# Reading a nanobody's interface with an XRE family regulator

Start with a phenylalanine, the one aromatic residue in a site made of helices, loops and the opening stretch of a protein chain. It belongs to our target, a DNA-binding XRE family transcriptional regulator from Eubacteriales.

Here is the target, possibly one domain of the full protein: MKDIQITLAAARVNAGLTQSQVADRLHVGKQTIVNWEKGKTEPQIKQARALSEIYNMPLDFIFLPSESD

And here is our starting nanobody: QVQLVESGGGPVEAGGSLRLSCAASGRTSDIKMVAWFRQAPGKEREFLSVLTWNGVPLSIADSVKGRFTMSRDPAKITVYLQMNGLKPEDTAVYYCAASETWLRSVDEFGDGFADWGQGTQVTVSS

The predicted pose of the binder on its target:
Amino acid sequence: MKDIQITLAAARVNAGLTQSQVADRLHVGKQTIVNWEKGKTEPQIKQARALSEIYNMPLDFIFLPSESD
Amino acid sequence: QVQLVESGGGPVEAGGSLRLSCAASGRTSDIKMVAWFRQAPGKEREFLSVLTWNGVPLSIADSVKGRFTMSRDPAKITVYLQMNGLKPEDTAVYYCAASETWLRSVDEFGDGFADWGQGTQVTVSS
């Protein structure tokens, strides 16, 4: 049995937020959220911590797409 | 404290279907994860499936993947386990359990789920 994994998109949906709402809270464009969720870019440390707070999930529970195991 | 009550178990013929319900009450706003487990006589308790409390799928055991589907009614404090293609080896007591913390690995499942239902018996006849 492997570790629990959740995608960034699933974490956002769990929080009940749209991509636009998250973008507004972080003061970034909607496309930035889209690109993170697709794995095209990664959030910086400060942005990842803010996502953890917004989604009310530990950072390592969220699993960014560039490190899946 | 969260109270969990399973229902919907009973006898069913092999190949049949059942839908189990888990009704939650009490301090449900603190729940992060909710899961189904089962325990057959003489066997260790087996993890089946886990969702976030808001209904996002997190994991399902390979032994039941494709046959069992866990869901949550967003309008109710009720969690479901839809069981299709039942086999005699699915005979067990089925439990729902809740955790107030985000559990990241299977090693945490035993002690990490603090609230458990009393269980509902599923008996699959051949």

Every structure and binding outcome here is predicted by computation, not measured in an experiment. Numbering runs sequentially along each chain rather than by an antibody scheme, and mutations always belong to the binder.

That phenylalanine is the target's F61, and the binder's L58, W102 and R104 gather around it. The binder's CDR2 loop also meets target N14, while CDR3 reaches target M1 and I4.

## Trial 1: T52N+S105T

With T52N+S105T, predicted affinity falls sharply. Binder T52 hydrogen-bonds to target N14, while binder S105 only grazes target D3. The mutant has no reliable placement, so we can only suspect that asparagine puts its polar group out of position.

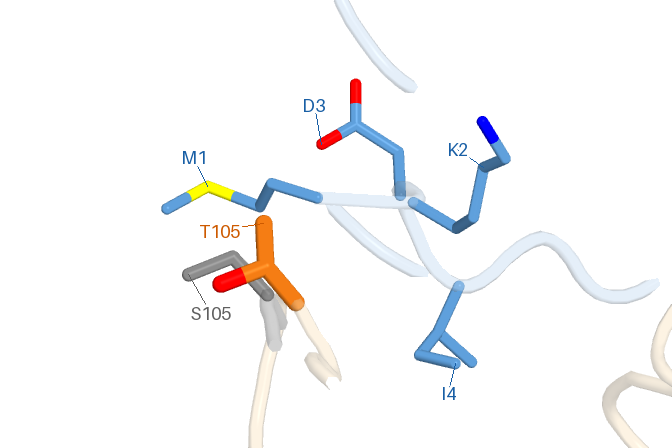
S105T near target M1, D3 and I4, with the old side chain gray, the new one orange and target residues blue. These views use one predicted model apiece and draw its polar contacts as dashes; the text follows the consensus of the predictions, so the two can differ.

## Trial 2: M33E+S59I+S99A+S105T

Take M33E+S59I+S99A+S105T: it improves predicted affinity. In CDR2, S59 merely brushes target I4, whereas isoleucine rests against both K2 and I4, plausibly burying more nonpolar surface. Binder T105 now lies against target M1. E33, in CDR1, skims target I4 and F61, and binder position 99 still makes no lasting contact.

Elsewhere, binder F47, V50 and N54 gain packing on target K2, I4 and N14 respectively, while binder V106 leaves M1. We cannot divide the credit, and all four mutations enter the working design.

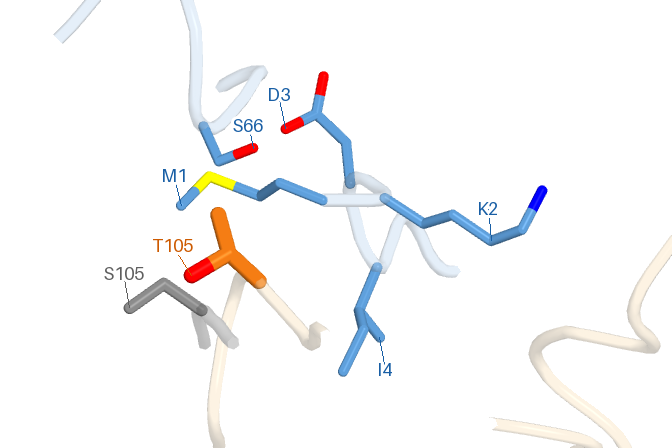
S105T beside target M1, K2, D3 and I4.

## Trial 3: V56F+R104P

In mutant V56F+R104P, modelled binding is greatly diminished, with no dependable pose. Binder R104 forms a salt bridge with target D60 and a backbone hydrogen bond with target I4. Proline lacks both the charge and a backbone NH. Phenylalanine may also crowd target A10 and N14, where binder V56 sits.

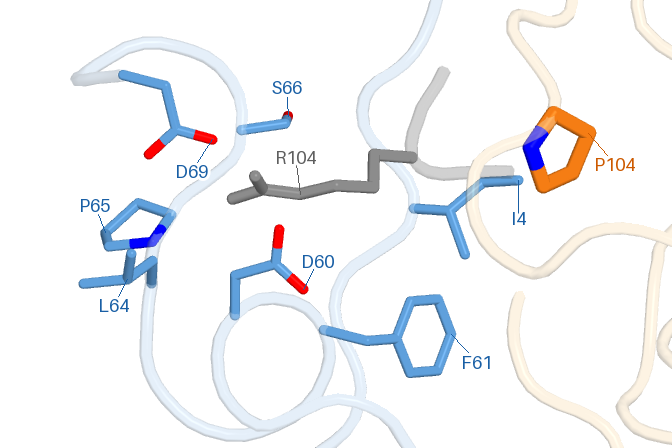
R104P laid onto the earlier pose, near target I4, D60 and F61.

## Trial 4: T52K+L58F+L103V+V106E

The T52K+L58F+L103V+V106E variant's computed affinity appears far lower than the working design's, and its placement is uncertain. Binder L58 and V106 lean on target I4, which binder L103 grazes. Glutamate may suit that oily patch poorly, and lysine may be too long to replace T52 against target N14.

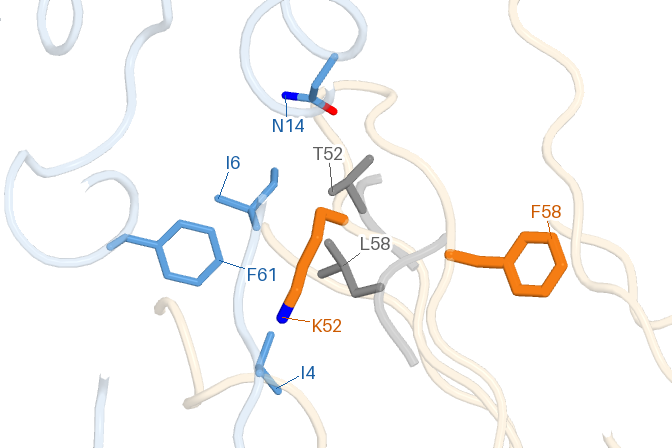
T52K+L58F on the earlier pose, with target I4, I6 and N14.

## Trial 5: T52V+I59R+L103M+T105Y

With T52V+I59R+L103M+T105Y, expected affinity drops steeply, and no clear complex emerges. Valine keeps threonine's shape but lacks a hydroxyl to offer target N14. Arginine brings positive charge beside target K2, and tyrosine adds bulk at target M1. Any of these could contribute.

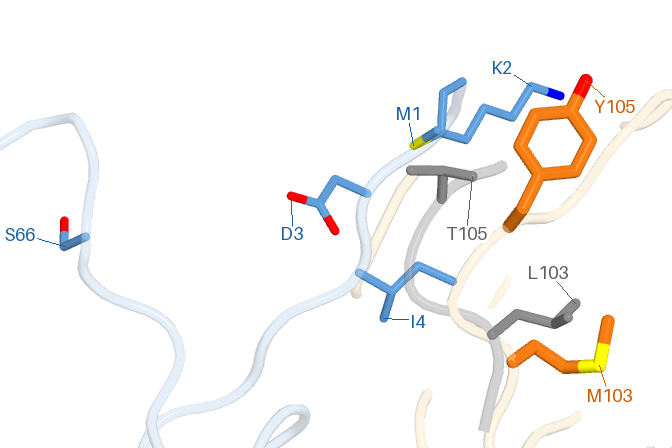
T105Y+L103M with target M1, K2, D3 and I4.

## Trial 6: N54T+L58P+I59P+R104V

Consider N54T+L58P+I59P+R104V: it greatly weakens predicted affinity, leaving the pose unresolved. Binder N54 hydrogen-bonds to the backbone of target N14, and binder L58 and I59 together cover target K2, I4 and I6. Consecutive prolines may distort that stretch, while valine cannot pair with target D60's charge.

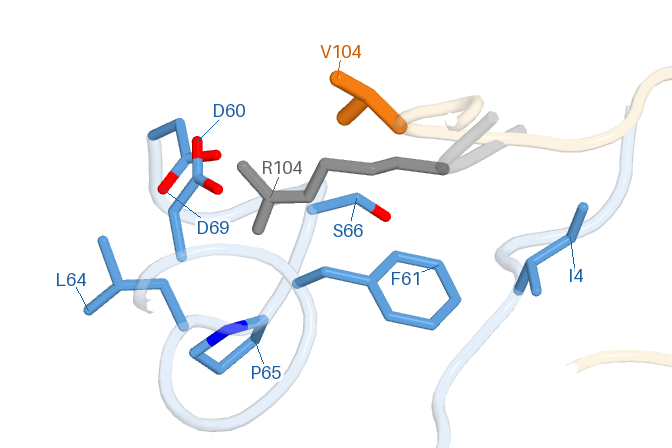
R104V on the earlier pose, near target D60 and F61.

## Trial 7: V50L+F109S

In mutant V50L+F109S, modelled binding is enhanced. At CDR2 position 50, leucine meets target I4 as valine does, perhaps filling the space better, while binder L58 gives up its I4 contact. CDR3 position 109 has no stable target contact before or after, so the contacts leave its role unexplained. Both mutations join the working design.

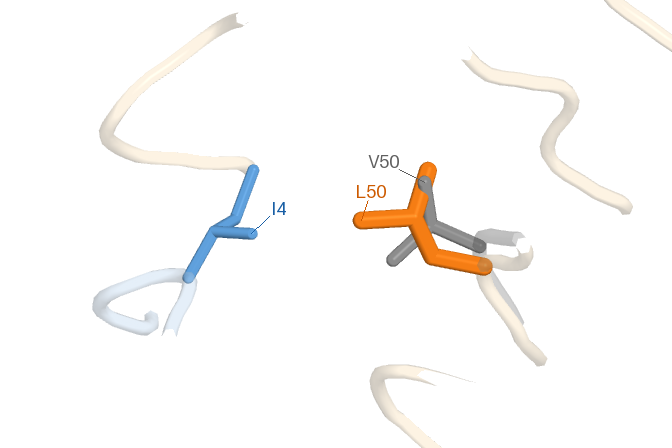
V50L beside target I4.

## Trial 8: W102Y+D107Y

For W102Y+D107Y, computed affinity seems much lower than the working design's. Binder W102 spreads across target M57, P58 and F61, and binder D107 touches target M1. Tyrosine's smaller ring may cover the tryptophan's patch less well, but we have no trustworthy pose to check.

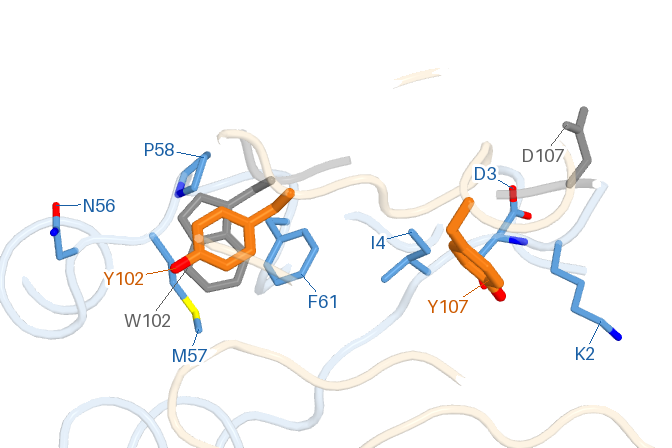
W102Y+D107Y on the earlier pose, with target K2, M57, P58 and F61.

## Trial 9: V56T+W102V+L103V+T105L

With V56T+W102V+L103V+T105L, predicted affinity plunges, and the binder finds no convincing position. Valine probably cannot span target M57, P58 and F61 as tryptophan does. The binder's contacts with target N14 and M1, through positions 56 and 105, are also in play.

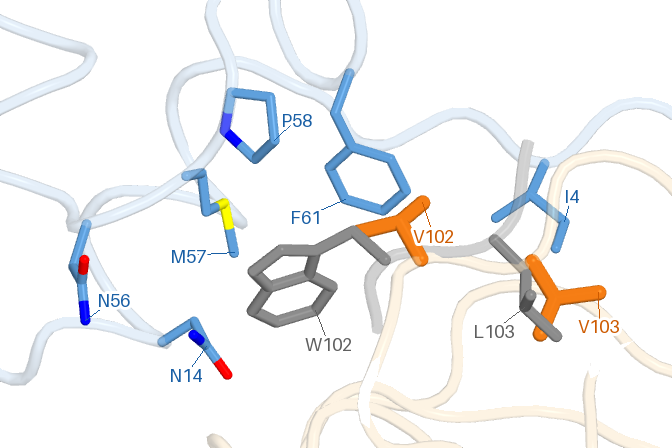
W102V+L103V on the earlier pose, facing target I4, M57, P58 and F61.

## Trial 10: T52G+R104G

Now T52G+R104G: it severely weakens expected affinity, with no settled pose. Glycine removes the side chains that engage target N14 and D60, along with arginine's packing against target P58 and F61. It may also loosen both binder loops.

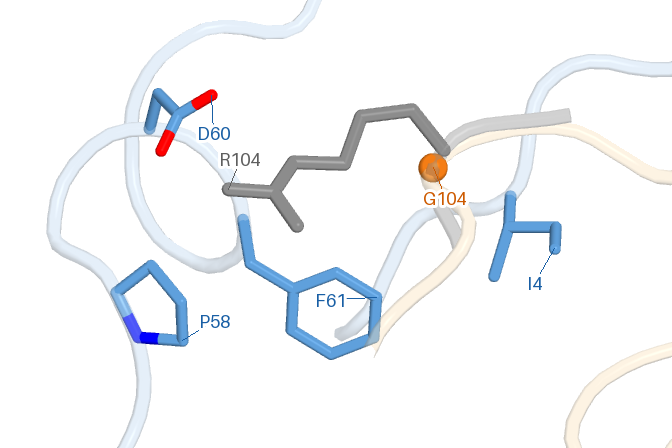
R104G on the earlier pose, near target P58, D60 and F61.

## Trial 11: L50Y+R104W

In mutant L50Y+R104W, modelled binding is much diminished, and the geometry is uncertain. Tyrosine may overfill leucine's place on target I4. Tryptophan offers ample surface, but no positive charge for target D60.

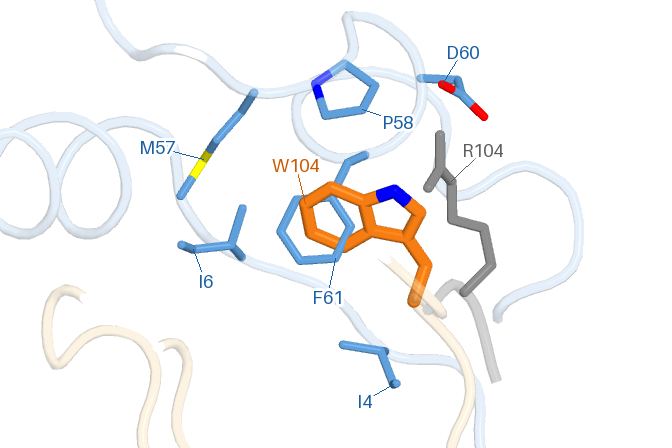
R104W on the earlier pose, near target I4, D60 and F61.

## Trial 12: R104H+V106L

The R104H+V106L variant's predicted affinity looks far lower than the working design's. Here we do have a pose to read. Histidine keeps the backbone bond to target I4 and the contact with F61, but the salt bridge to target D60 becomes a hydrogen bond.

Leucine retains V106's backbone bond to target K2 and its packing on I4, although binder F47 loses K2. The missing charge pair is a plausible cause, but the larger leucine could matter too.

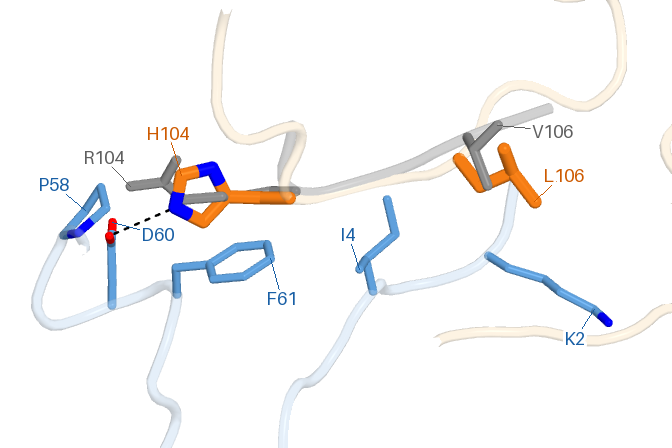
R104H+V106L with target K2, I4, D60 and F61.

## Trial 13: I59S+V106Y

With I59S+V106Y, computed affinity falls a long way. Serine gives up isoleucine's hold on target K2 and I4, while tyrosine touches both and keeps the backbone bond. Binder F47 and R104 lose target K2 and P58, respectively. New contacts, from binder L58 to target I4 and binder T105 to target D3, apparently fail to compensate.

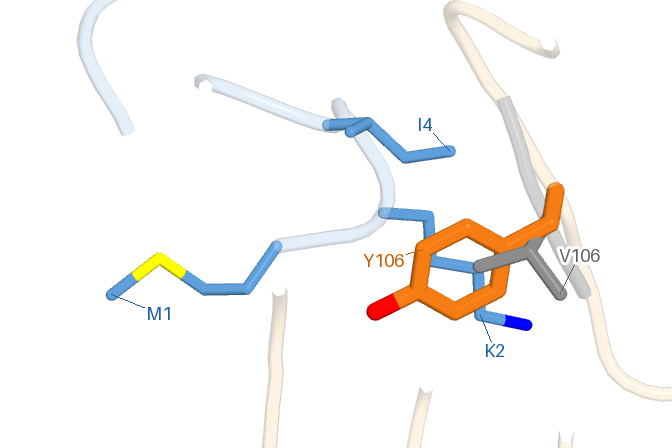
V106Y beside target M1, K2 and I4.

## Trial 14: L50Y+T52D+T105V+D107P

Look at L50Y+T52D+T105V+D107P: it sharply weakens predicted affinity, and no credible pose remains. The original residues meet target I4, N14 and M1. Aspartate puts a charge where threonine bonds to N14, tyrosine may crowd I4, and proline may bend CDR3 near M1.

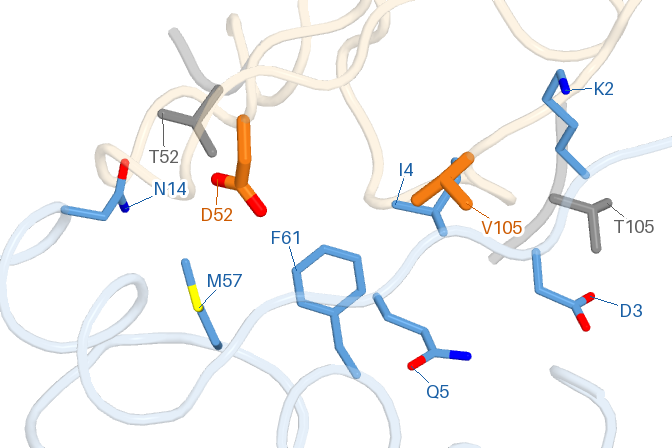
T105V+T52D on the earlier pose, with target D3, I4 and N14.

## Trial 15: V56A+D107S

In mutant V56A+D107S, expected binding is heavily diminished. Both side chains shrink, possibly withdrawing binder position 56 from target N14 and position 107 from target M1. Without a reliable pose, these modest contacts do not fully explain so large a loss.

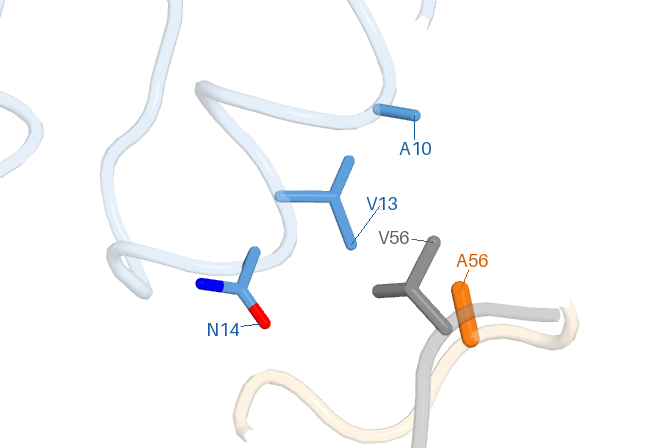
V56A on the earlier pose, near target A10, V13 and N14.

## Trial 16: T52S+L58F+L103E+R104N

For T52S+L58F+L103E+R104N, modelled affinity appears far below the working design's, with placement in doubt. Asparagine removes the charge facing target D60, while glutamate adds an acid near the target's nonpolar I4 and F61. Serine keeps a hydroxyl for target N14, and phenylalanine adds bulk by target I6, but we cannot separate their effects.

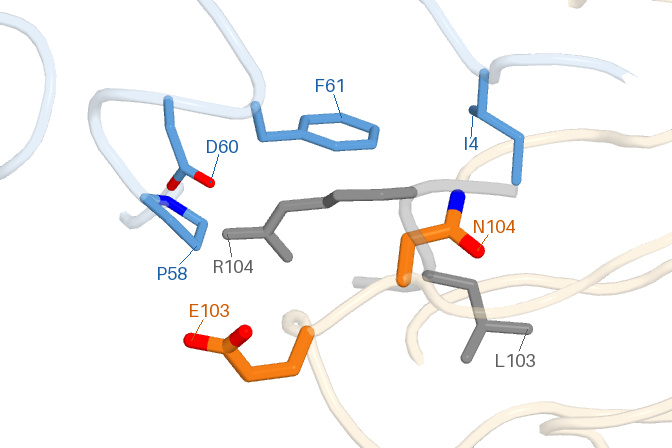
R104N+L103E on the earlier pose, with target I4, D60 and F61.

## Trial 17: W102V+R104L

With W102V+R104L, predicted affinity drops drastically, and the complex is poorly defined. Both original side chains cover target P58 and F61. Their replacements are nonpolar but smaller, and neither can pair with target D60, suggesting that greasiness alone is insufficient here.

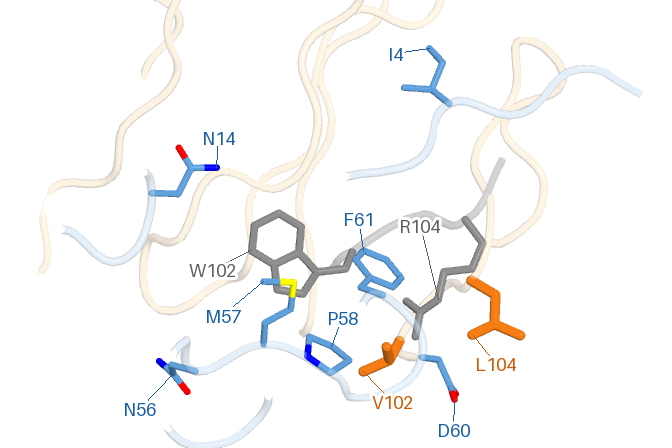
R104L+W102V with target M57, P58, D60 and F61.

## Trial 18: V34M+W53R+I59S+S109F

Take V34M+W53R+I59S+S109F: it weakens computed affinity. Serine only skims target K2 and I4, and binder F47 loses K2. That may outweigh binder N54's added hydrogen bond to target N14 and binder L58's new packing on target I4 and F61. The other three mutated positions make no persistent target contact either way, though indirect effects are possible.

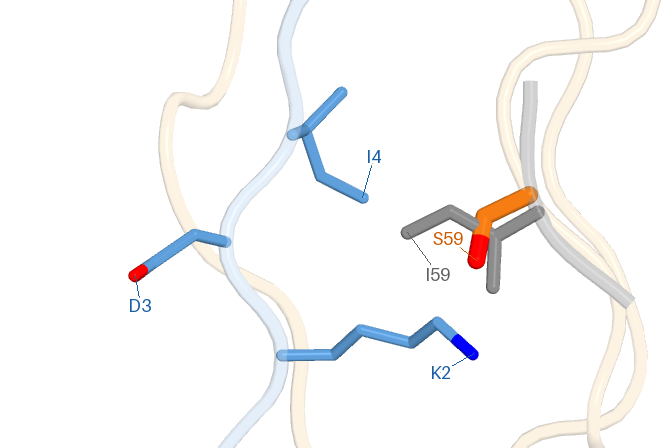
I59S beside target K2, D3 and I4.

## Trial 19: T105W+V106L

In mutant T105W+V106L, predicted binding is strongly diminished. Tryptophan lies on target D3 and E67 instead of M1, while leucine preserves valine's contacts. Binder F47 and I59 both lose target K2, and binder R104 trades target P58 for L64. The added bulk may displace the start of the target chain.

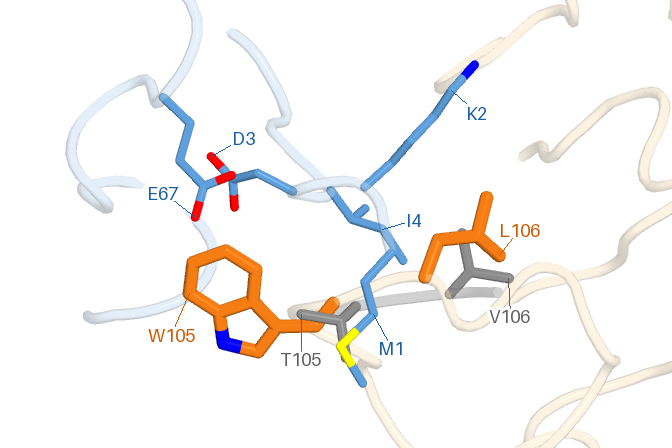
T105W+V106L with target M1, K2, D3, I4 and E67.

## M33E+V50L+S59I+S99A+S105T+F109S together

The best design combines the mutations of trials 2 and 7. Its predicted binding is far better than the starting nanobody's, and its interface is modelled with confidence.

Here is its sequence: QVQLVESGGGPVEAGGSLRLSCAASGRTSDIKEVAWFRQAPGKEREFLSLLTWNGVPLIIADSVKGRFTMSRDPAKITVYLQMNGLKPEDTAVYYCAAAETWLRTVDESGDGFADWGQGTQVTVSS

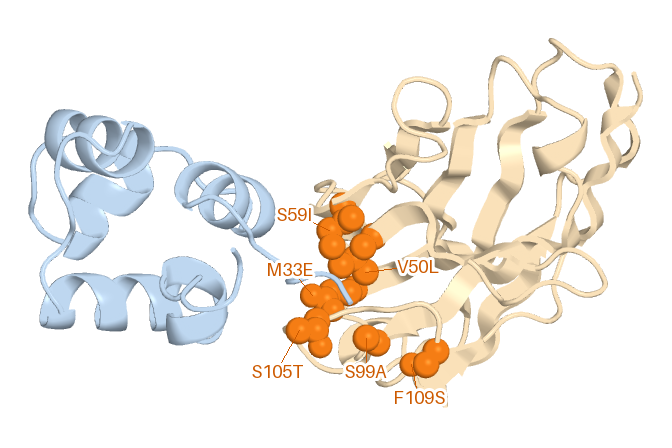
The whole final complex, with the target pale blue, the binder pale orange and side chains changed from the start as orange spheres.

So what does this target want? Along its opening stretch, the predictions favor medium-sized aliphatic side chains: binder L50, I59 and V106 around target I4, with I59 and framework F47 against target K2. Backbone hydrogen bonds join binder R104 to target I4 and binder V106 to target K2, while the binder's compact T105 and D107 meet target M1.

Around target F61, they favor a broad aromatic ring at binder position 102 and an arginine at 104 that can both pack and pair with target D60. At target N14, they favor the binder's small, neutral hydrogen-bonding T52 and N54, supported by V56. Binder L58 supplies a nonpolar partner for target I6.

The predictions argue against replacing binder T52, W102 or R104, returning I59 to serine, or adding aromatic bulk at positions 50, 105 and 106. Since every trial changes several residues, each of these preferences is an inference from combinations.